# Design review of a minibinder against a Flavobacteriales phage protein

The target was a phage protein from Flavobacteriales, or possibly one domain of it: MARNKIEDLKNHLFAQLERLNDETISEEQMRSEIEKSKAIEGIAKQIIETERVTIDKAALMLKAVNDGFINNNIGCSVSNILGIEQKS

The starting minibinder was: NKIRKERILIILYIAKPLSQIKKPSLLEEALSSGSGASALKKMDKIEKKFAKIEKKIDKILEKAKKVDDDDEEELEELEELAEAAVEAVA

Structure prediction before any mutation:
Amino acid sequence: MARNKIEDLKNHLFAQLERLNDETISEEQMRSEIEKSKAIEGIAKQIIETERVTIDKAALMLKAVNDGFINNNIGCSVSNILGIEQKS
Amino acid sequence: NKIRKERILIILYIAKPLSQIKKPSLLEEALSSGSGASALKKMDKIEKKFAKIEKKIDKILEKAKKVDDDDEEELEELEELAEAAVEAVA
Repeated sequence: MARNKIEDLKNHLFAQLERLNDETISEEQMRSEIEKSKAIEGIAKQIIETERVTIDKAALMLKAVNDGFINNNIGCSVSNILGIEQKS
Repeated sequence: NKIRKERILIILYIAKPLSQIKKPSLLEEALSSGSGASALKKMDKIEKKFAKIEKKIDKILEKAKKVDDDDEEELEELEELAEAAVEAVA
């Protein structure tokens, strides 16, 4: 599921941040870690932006139900948004 | 030290998306643990918390972009700020 990929990505990002904060590594190693981090950051931003849009949709649906604009089947509608199921 | 400034910048570029990742997992917990009204309150609280963290990271990034890579005192302060930002998103 996309959520498991996000948690794995989060763990990789934290591990990379720890390496970048390590002052004991050489300049050569630090340069290598920086280049690796640039690639990871670009990929991470795209994945996170996609997931953020999905979560924002779920929040908007919940607000609409709570405000009385939409009733019934809120669990089904939110599950579709969170599960990233594309049904017409 | 060009590498030192570049390290600080990339740390902040990674910390920013990390502040955004917390939203999805916390929203799932809110949706599974409460009523519709309770879930909305928890989601709003979570969004406000991470929005504050994201704004702090943006401020540090703007400062880091302007600091000379030869100014070791400013770089050291930025490293401390970046480390604090990482702690905030953990």

Every structure and outcome here reflects a computed prediction of the interface, and none was measured in a laboratory.

## The first helix, the loop and the second helix

The first step made I10→A, and with it the binder was predicted to bind the target better. In the binder's first helix, isoleucine had rested against target L20, S37 and K38. Alanine kept L20 and met I34 in place of the other two. Nearby, binder I14 picked up target S37 and binder P17 reached target L13, while binder L18 lost target K10. The smaller side chain may have let the helix settle more comfortably against the target. The mutation was carried forward into the working design.

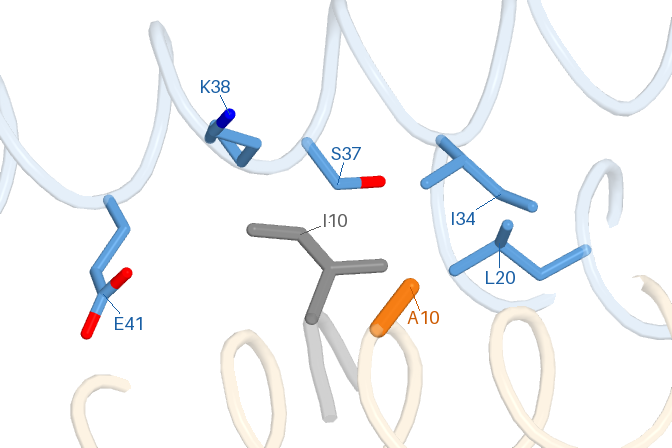
Binder I10→A beside target L20, I34, S37, K38 and E41, with the old side chain gray, the new one orange and target residues blue. In every panel, a dashed line is a polar contact in that particular model; the text counts only contacts that most of the models share.

The next variant carried G34→L, and its modelled affinity matched that of the working design. Neither residue made lasting contact with the target from this position in the loop between the first two helices, so the added hydrophobic bulk apparently had no partner. Elsewhere, binder R7 stopped packing against target L20. Glycine stayed.

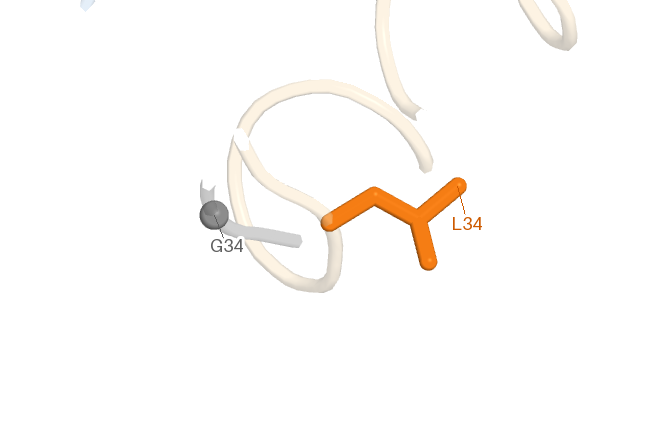
Binder G34→L, with the old binder overlaid on the new pose and no target residue near enough to draw.

L27→I + S38→D rendered the binder neither more nor less potent in the prediction. At position 27, late in the first helix, isoleucine lay against target I55 just as leucine had. Position 38, in the second helix, had no consistent target partner with or without the negative charge. Neither mutation was kept.

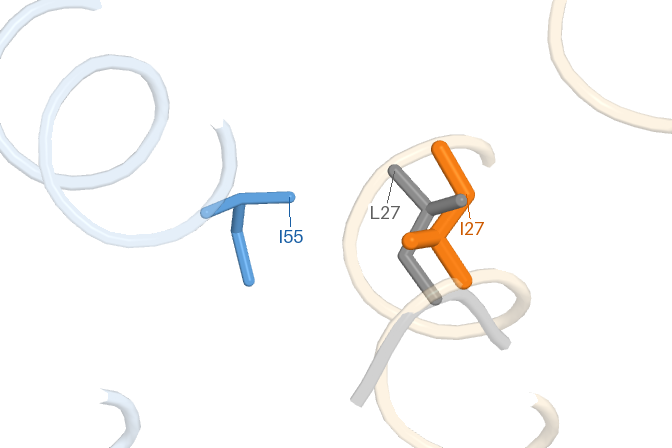
Binder L27→I next to target I55.

L40→V was expected to leave the strength of the complex unchanged. From the second helix, leucine had touched target L62, K63 and N66, whereas the shorter valine reached only L62. Binder P24 also gained contact with target I55. The reach to the target's polar K63 and N66 may have been worth little, but leucine remained in the working design.

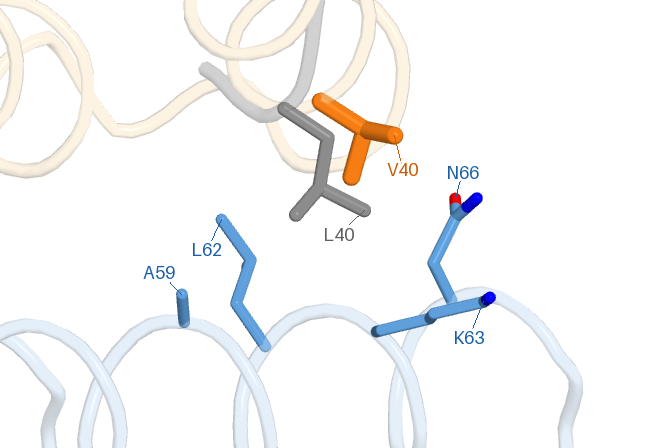
Binder L40→V with target A59, L62, K63 and N66.

## The middle of the first helix

The P17→L variant probably bound the target better, according to the prediction. Proline had contacted target L13 and A44, and leucine kept both while extending to E41. Proline lacks the backbone amide hydrogen needed for a helical hydrogen bond, whereas leucine suits a helix and offers more nonpolar surface. A more regular helix, fuller packing or both could have accounted for the gain. Leucine joined the working design.

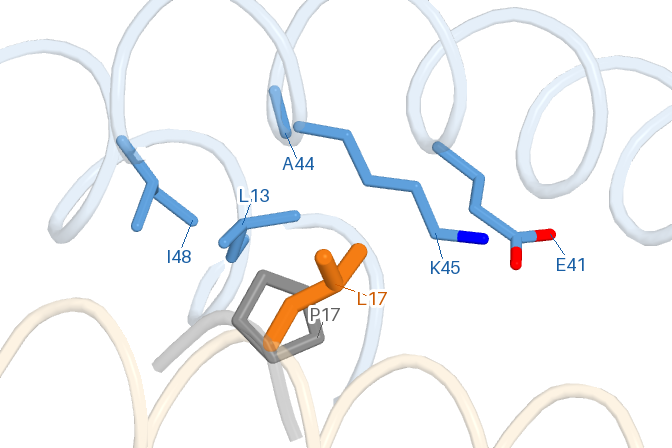
Binder P17→L among target L13, E41, A44, K45 and I48.

Where Y13→K was made, the binder's computed affinity was preserved. Tyrosine had only grazed target E41, while lysine packed against it, and binder L17 gained target I48. A lysine beside a glutamate might suggest a salt bridge, but none appeared in the model. The mutation was set aside.

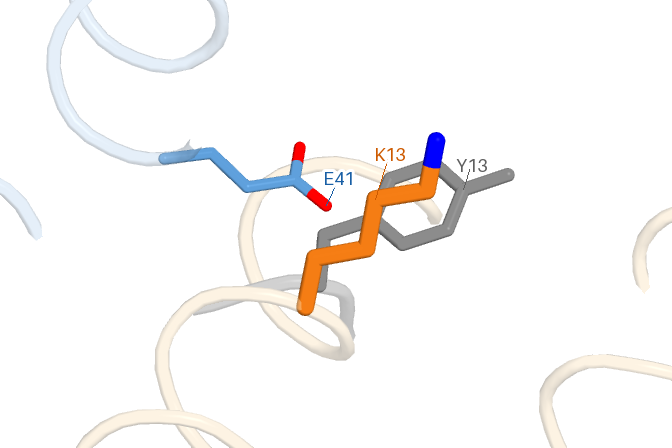
Binder Y13→K beside target E41.

With L18→I, the binder was predicted to bind equally well. Leucine had contacted target K10, L13 and F14, and isoleucine exchanged K10 for target L17. Binder L17 gained target I48 and binder P24 gained target E51, while binder E47 came near the similarly charged target D56. Either isomer seemed able to cover target L13 and F14, and leucine stayed.

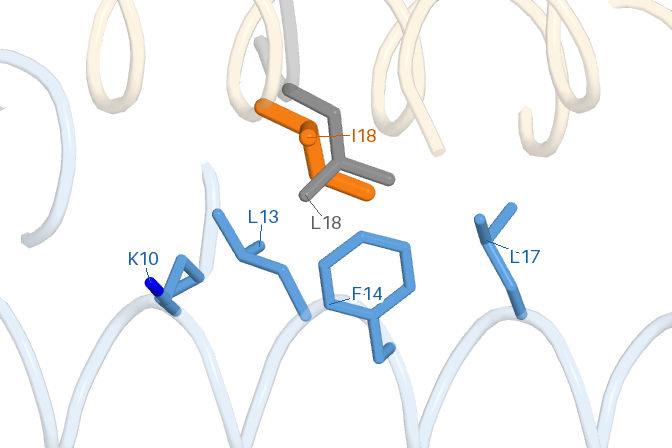
Binder L18→I with target K10, L13, F14 and L17.

The next variant combined Y13→H + P24→S, and its predicted affinity increased relative to the working design. Histidine settled against target E41, which tyrosine had merely brushed, and binder L17 added target I48. Serine at position 24 stayed in the same marginal contact with target E51 and I55 as proline.

These contacts did not explain the gain, since Y13→K had produced similar ones without benefit. Removing another proline from the first helix may have helped, but neither mutation was tested alone, so neither could be given the credit. Both were carried forward.

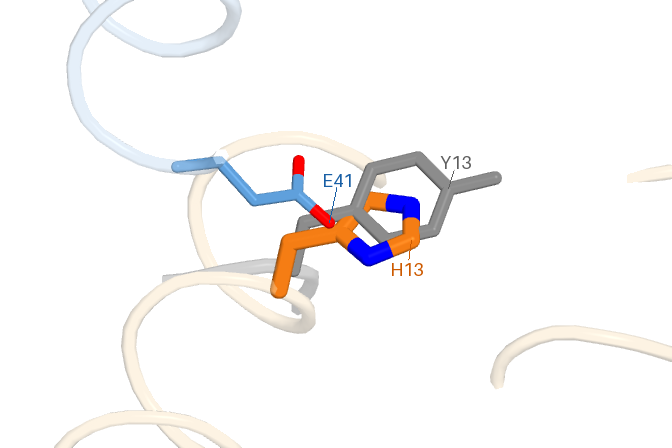
Binder Y13→H beside target E41.

## Along the binding face of the first helix

The following step introduced I3→L, and predicted affinity stayed level with the working design. Near the binder's amino terminus, both isomers lay against target E27, M30, R31 and I34, suggesting that this patch was indifferent to where the side chain branched. Farther away, binder E47 came near the similarly charged target D56. Isoleucine was retained.

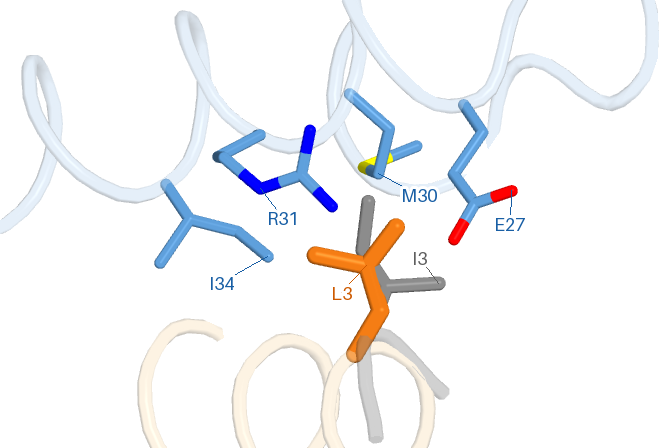
Binder I3→L against target E27, M30, R31 and I34.

I21→L left the binder's modelled potency about where it had been. Isoleucine had contacted target L9, K10 and I48, and leucine held those while adding I6. Either side chain seemed to satisfy this largely hydrophobic site, and the extra contact brought no evident advantage. The working design kept isoleucine.

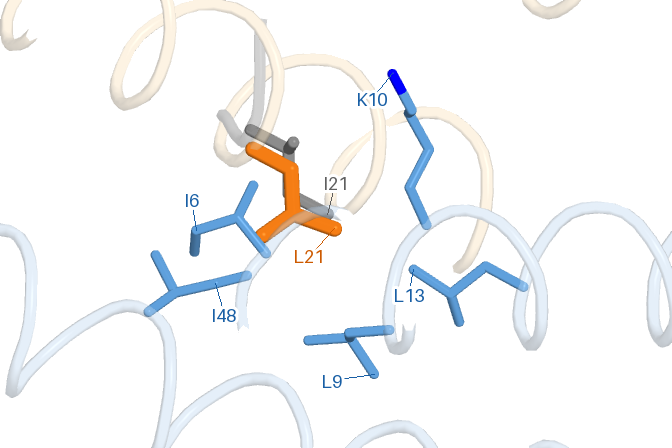
Binder I21→L among target I6, L9, K10, L13 and I48.

S19→A + E28→Q was expected neither to strengthen nor to weaken the complex. Position 19 had no stable target contact in either form. Binder E28 had formed a salt bridge with target R3 and touched L82 and I84, but it also sat near the negative charge of target E51. Neutral glutamine gave up those interactions and hydrogen-bonded to E51 instead. Losing an attraction may have roughly cancelled the benefit of turning a repulsion into a hydrogen bond. The pair was not adopted.

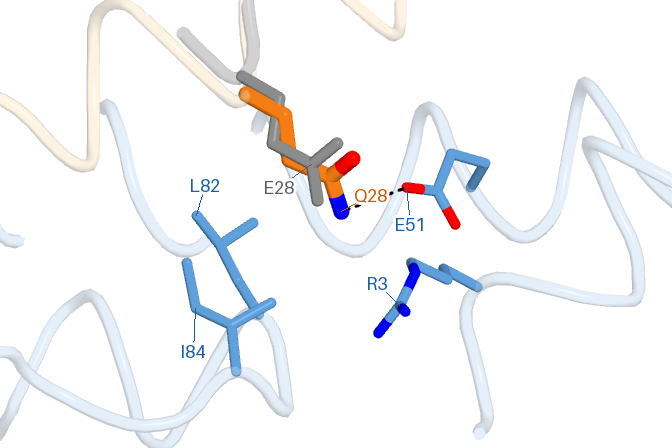
Binder E28→Q with target R3, E51, L82 and I84.

The I14→L + L18→M variant probably bound worse, as modelled. Binder I14 had sat against target L13, Q16 and L17, and leucine there lost L13. Methionine at position 18 kept target L13 and F14 and added L17, while the binder's terminal A90 lost target F14. The β-branched shape of isoleucine may have fitted this hydrophobic stretch better, or the flexible methionine may have packed less well. The step could not separate these effects, and both mutations were dropped.

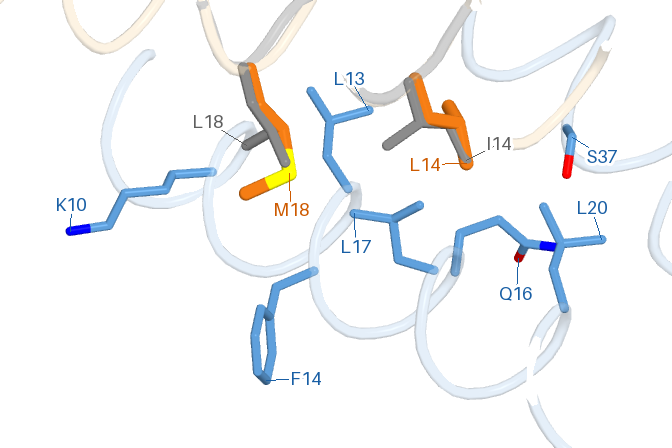
Binder I14→L + L18→M with nearby target residues, including L13, F14, Q16 and L17.

Where A10→K + I14→L was made, predicted affinity fell steeply. Alanine had rested on target L20. Lysine left that residue, lay along target I34, S37, K38 and E41, and formed a salt bridge with E41. Leucine at position 14 again lost target L13, and this time binder L17 lost it too.

The new contacts, salt bridge included, apparently could not make up for the lost hydrophobic packing. A penalty for bulk at position 10 would agree with the earlier gain from I10→A, although lysine was never tried alone. Neither mutation was kept.

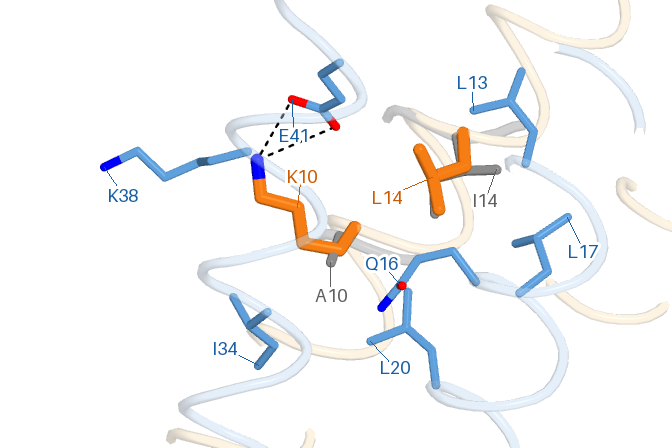
Binder A10→K + I14→L with target L13, Q16, L17, L20, I34, K38 and E41.

## Contacts across the first and second helices

M43→I made the binder no more and no less potent in the model. Methionine in the second helix had leaned on target A59, whereas isoleucine only skimmed L62. The contact with A59 from this position therefore seemed dispensable. Methionine stayed in place.

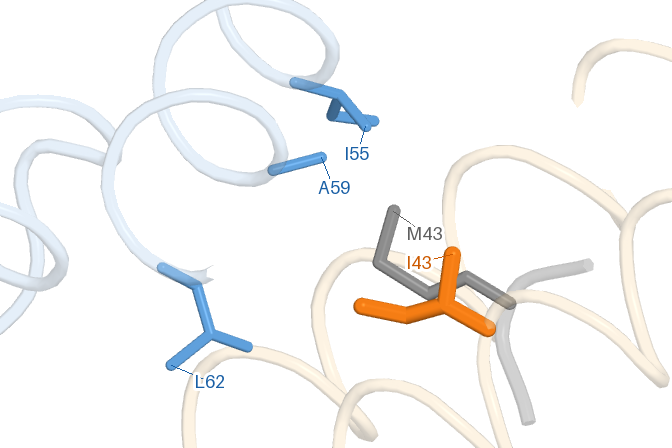
Binder M43→I near target I55, A59 and L62.

R7→K was expected to leave the complex about as strong as before. Early in the first helix, arginine had hydrogen-bonded to target N21 and to the backbone of L20, while packing against L20 and M30. Lysine kept the packing but neither bond. Binder A10 also lost target L20, and binder E47 gained a salt bridge with target R52. Either the hydrogen bonds contributed little or the new charge pair compensated for them. Arginine was retained.

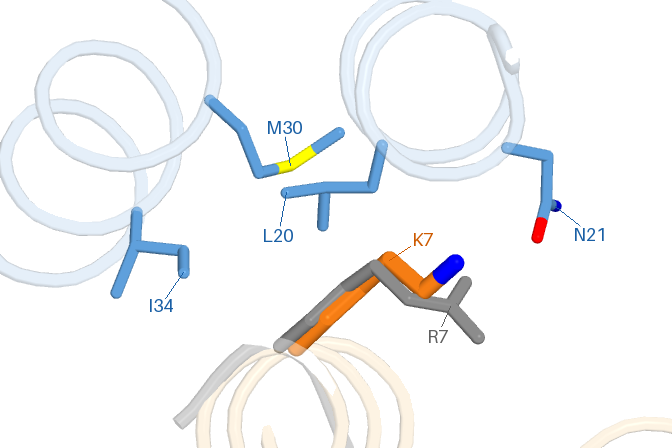
Binder R7→K with target L20, N21, M30 and I34.

The A37→K variant probably bound about equally well, going by the prediction. Near the start of the second helix, both residues made only glancing contact with target N66. The backbone of neighbouring binder G36 gained a hydrogen bond to N66 without apparent benefit, and the mutation was not carried forward.

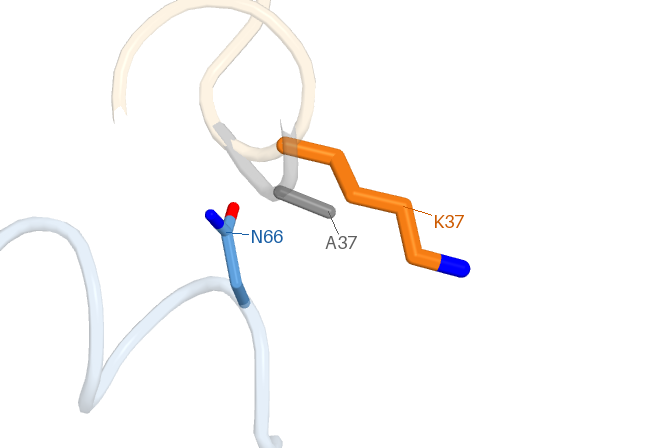
Binder A37→K beside target N66.

Where H13→N + I14→V was made in the first helix, computed affinity declined. Asparagine maintained histidine's contact with target E41, while valine held target L13 and L17 but lost Q16. Binder R7 no longer packed against target L20, nor binder A90 against target F14, although binder A10 gained target I34 and binder L18 gained target L17.

Valine keeps isoleucine's branching but is a carbon smaller, so it may have underfilled the site. The change at position 13 could also have contributed. Both mutations were discarded.

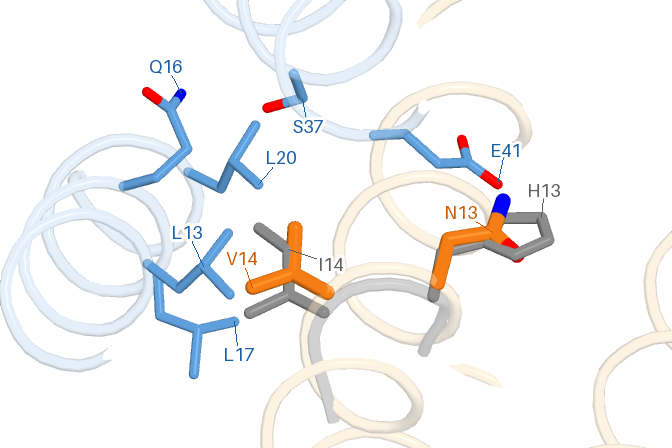
Binder H13→N + I14→V with target L13, Q16, L17, L20, S37 and E41.

With G36→S, the binder was predicted to bind equally well. At the start of the second helix, glycine had scarcely reached target L62 and N66. Serine packed against L62 and hydrogen-bonded to N66. Such a bond may gain little when it replaces similar bonds to water. Glycine remained.

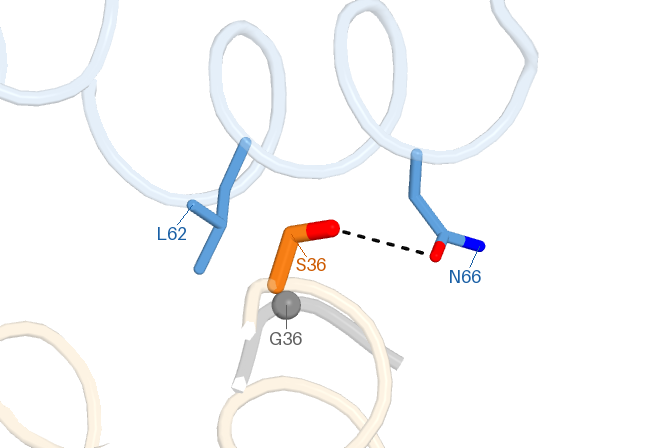
Binder G36→S beside target L62 and N66.

Another variant carried L31→V, and its modelled affinity matched the working design's. Near the end of the first helix, leucine had contacted target I55, A58, A59, L62 and L82. Valine lost I55 and A59, kept the others and gained V78. This broad nonpolar patch appeared to accept either aliphatic side chain, and leucine was left in place.

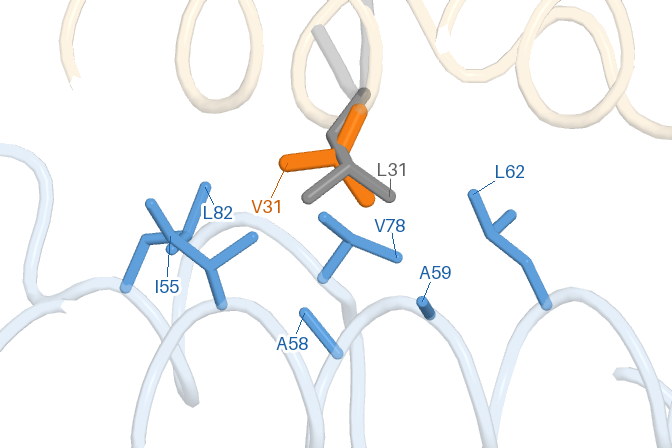
Binder L31→V among target I55, A58, A59, L62, V78 and L82.

## The whole interface

The best design carried I10→A + Y13→H + P17→L + P24→S. It was predicted to bind far better than the starting design, and its interface was modelled with confidence.

Its sequence was: NKIRKERILAILHIAKLLSQIKKSSLLEEALSSGSGASALKKMDKIEKKFAKIEKKIDKILEKAKKVDDDDEEELEELEELAEAAVEAVA

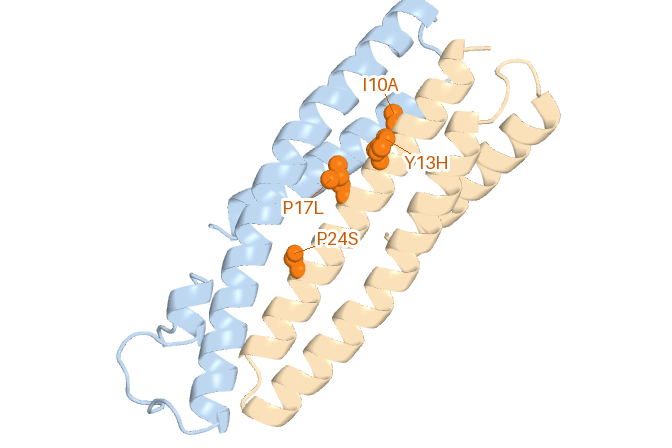
The final complex, with the target pale blue, the binder pale orange and the side chains that differ from the start as orange spheres.

The predictions favored a long first helix presenting aliphatic side chains to the target's helices. At its centre, binder I11, I14, L17, L18 and I21 covered the target surface around L9, L13, F14, L17, L20, A44 and I48. Small alanine was preferred to isoleucine at binder position 10, and leucine to proline at 17. Histidine at 13 and serine at 24 were favored as a pair. Isoleucine was the safest choice at 14, since every variant that replaced it fared worse, though each also carried another mutation.

Other binder positions were more tolerant. Leucine and isoleucine served about equally at 3, 18, 21 and 27, as did leucine and valine at 31 and 40, both facing target L62. Position 7 accepted either arginine or lysine against target L20 and M30. Added bulk in the loop and new hydrogen bonds to target N66 brought no predicted gain. The predictions argued against prolines within the binding helix, large residues at position 10, and giving up hydrophobic packing on target L13 and L20 for a salt bridge.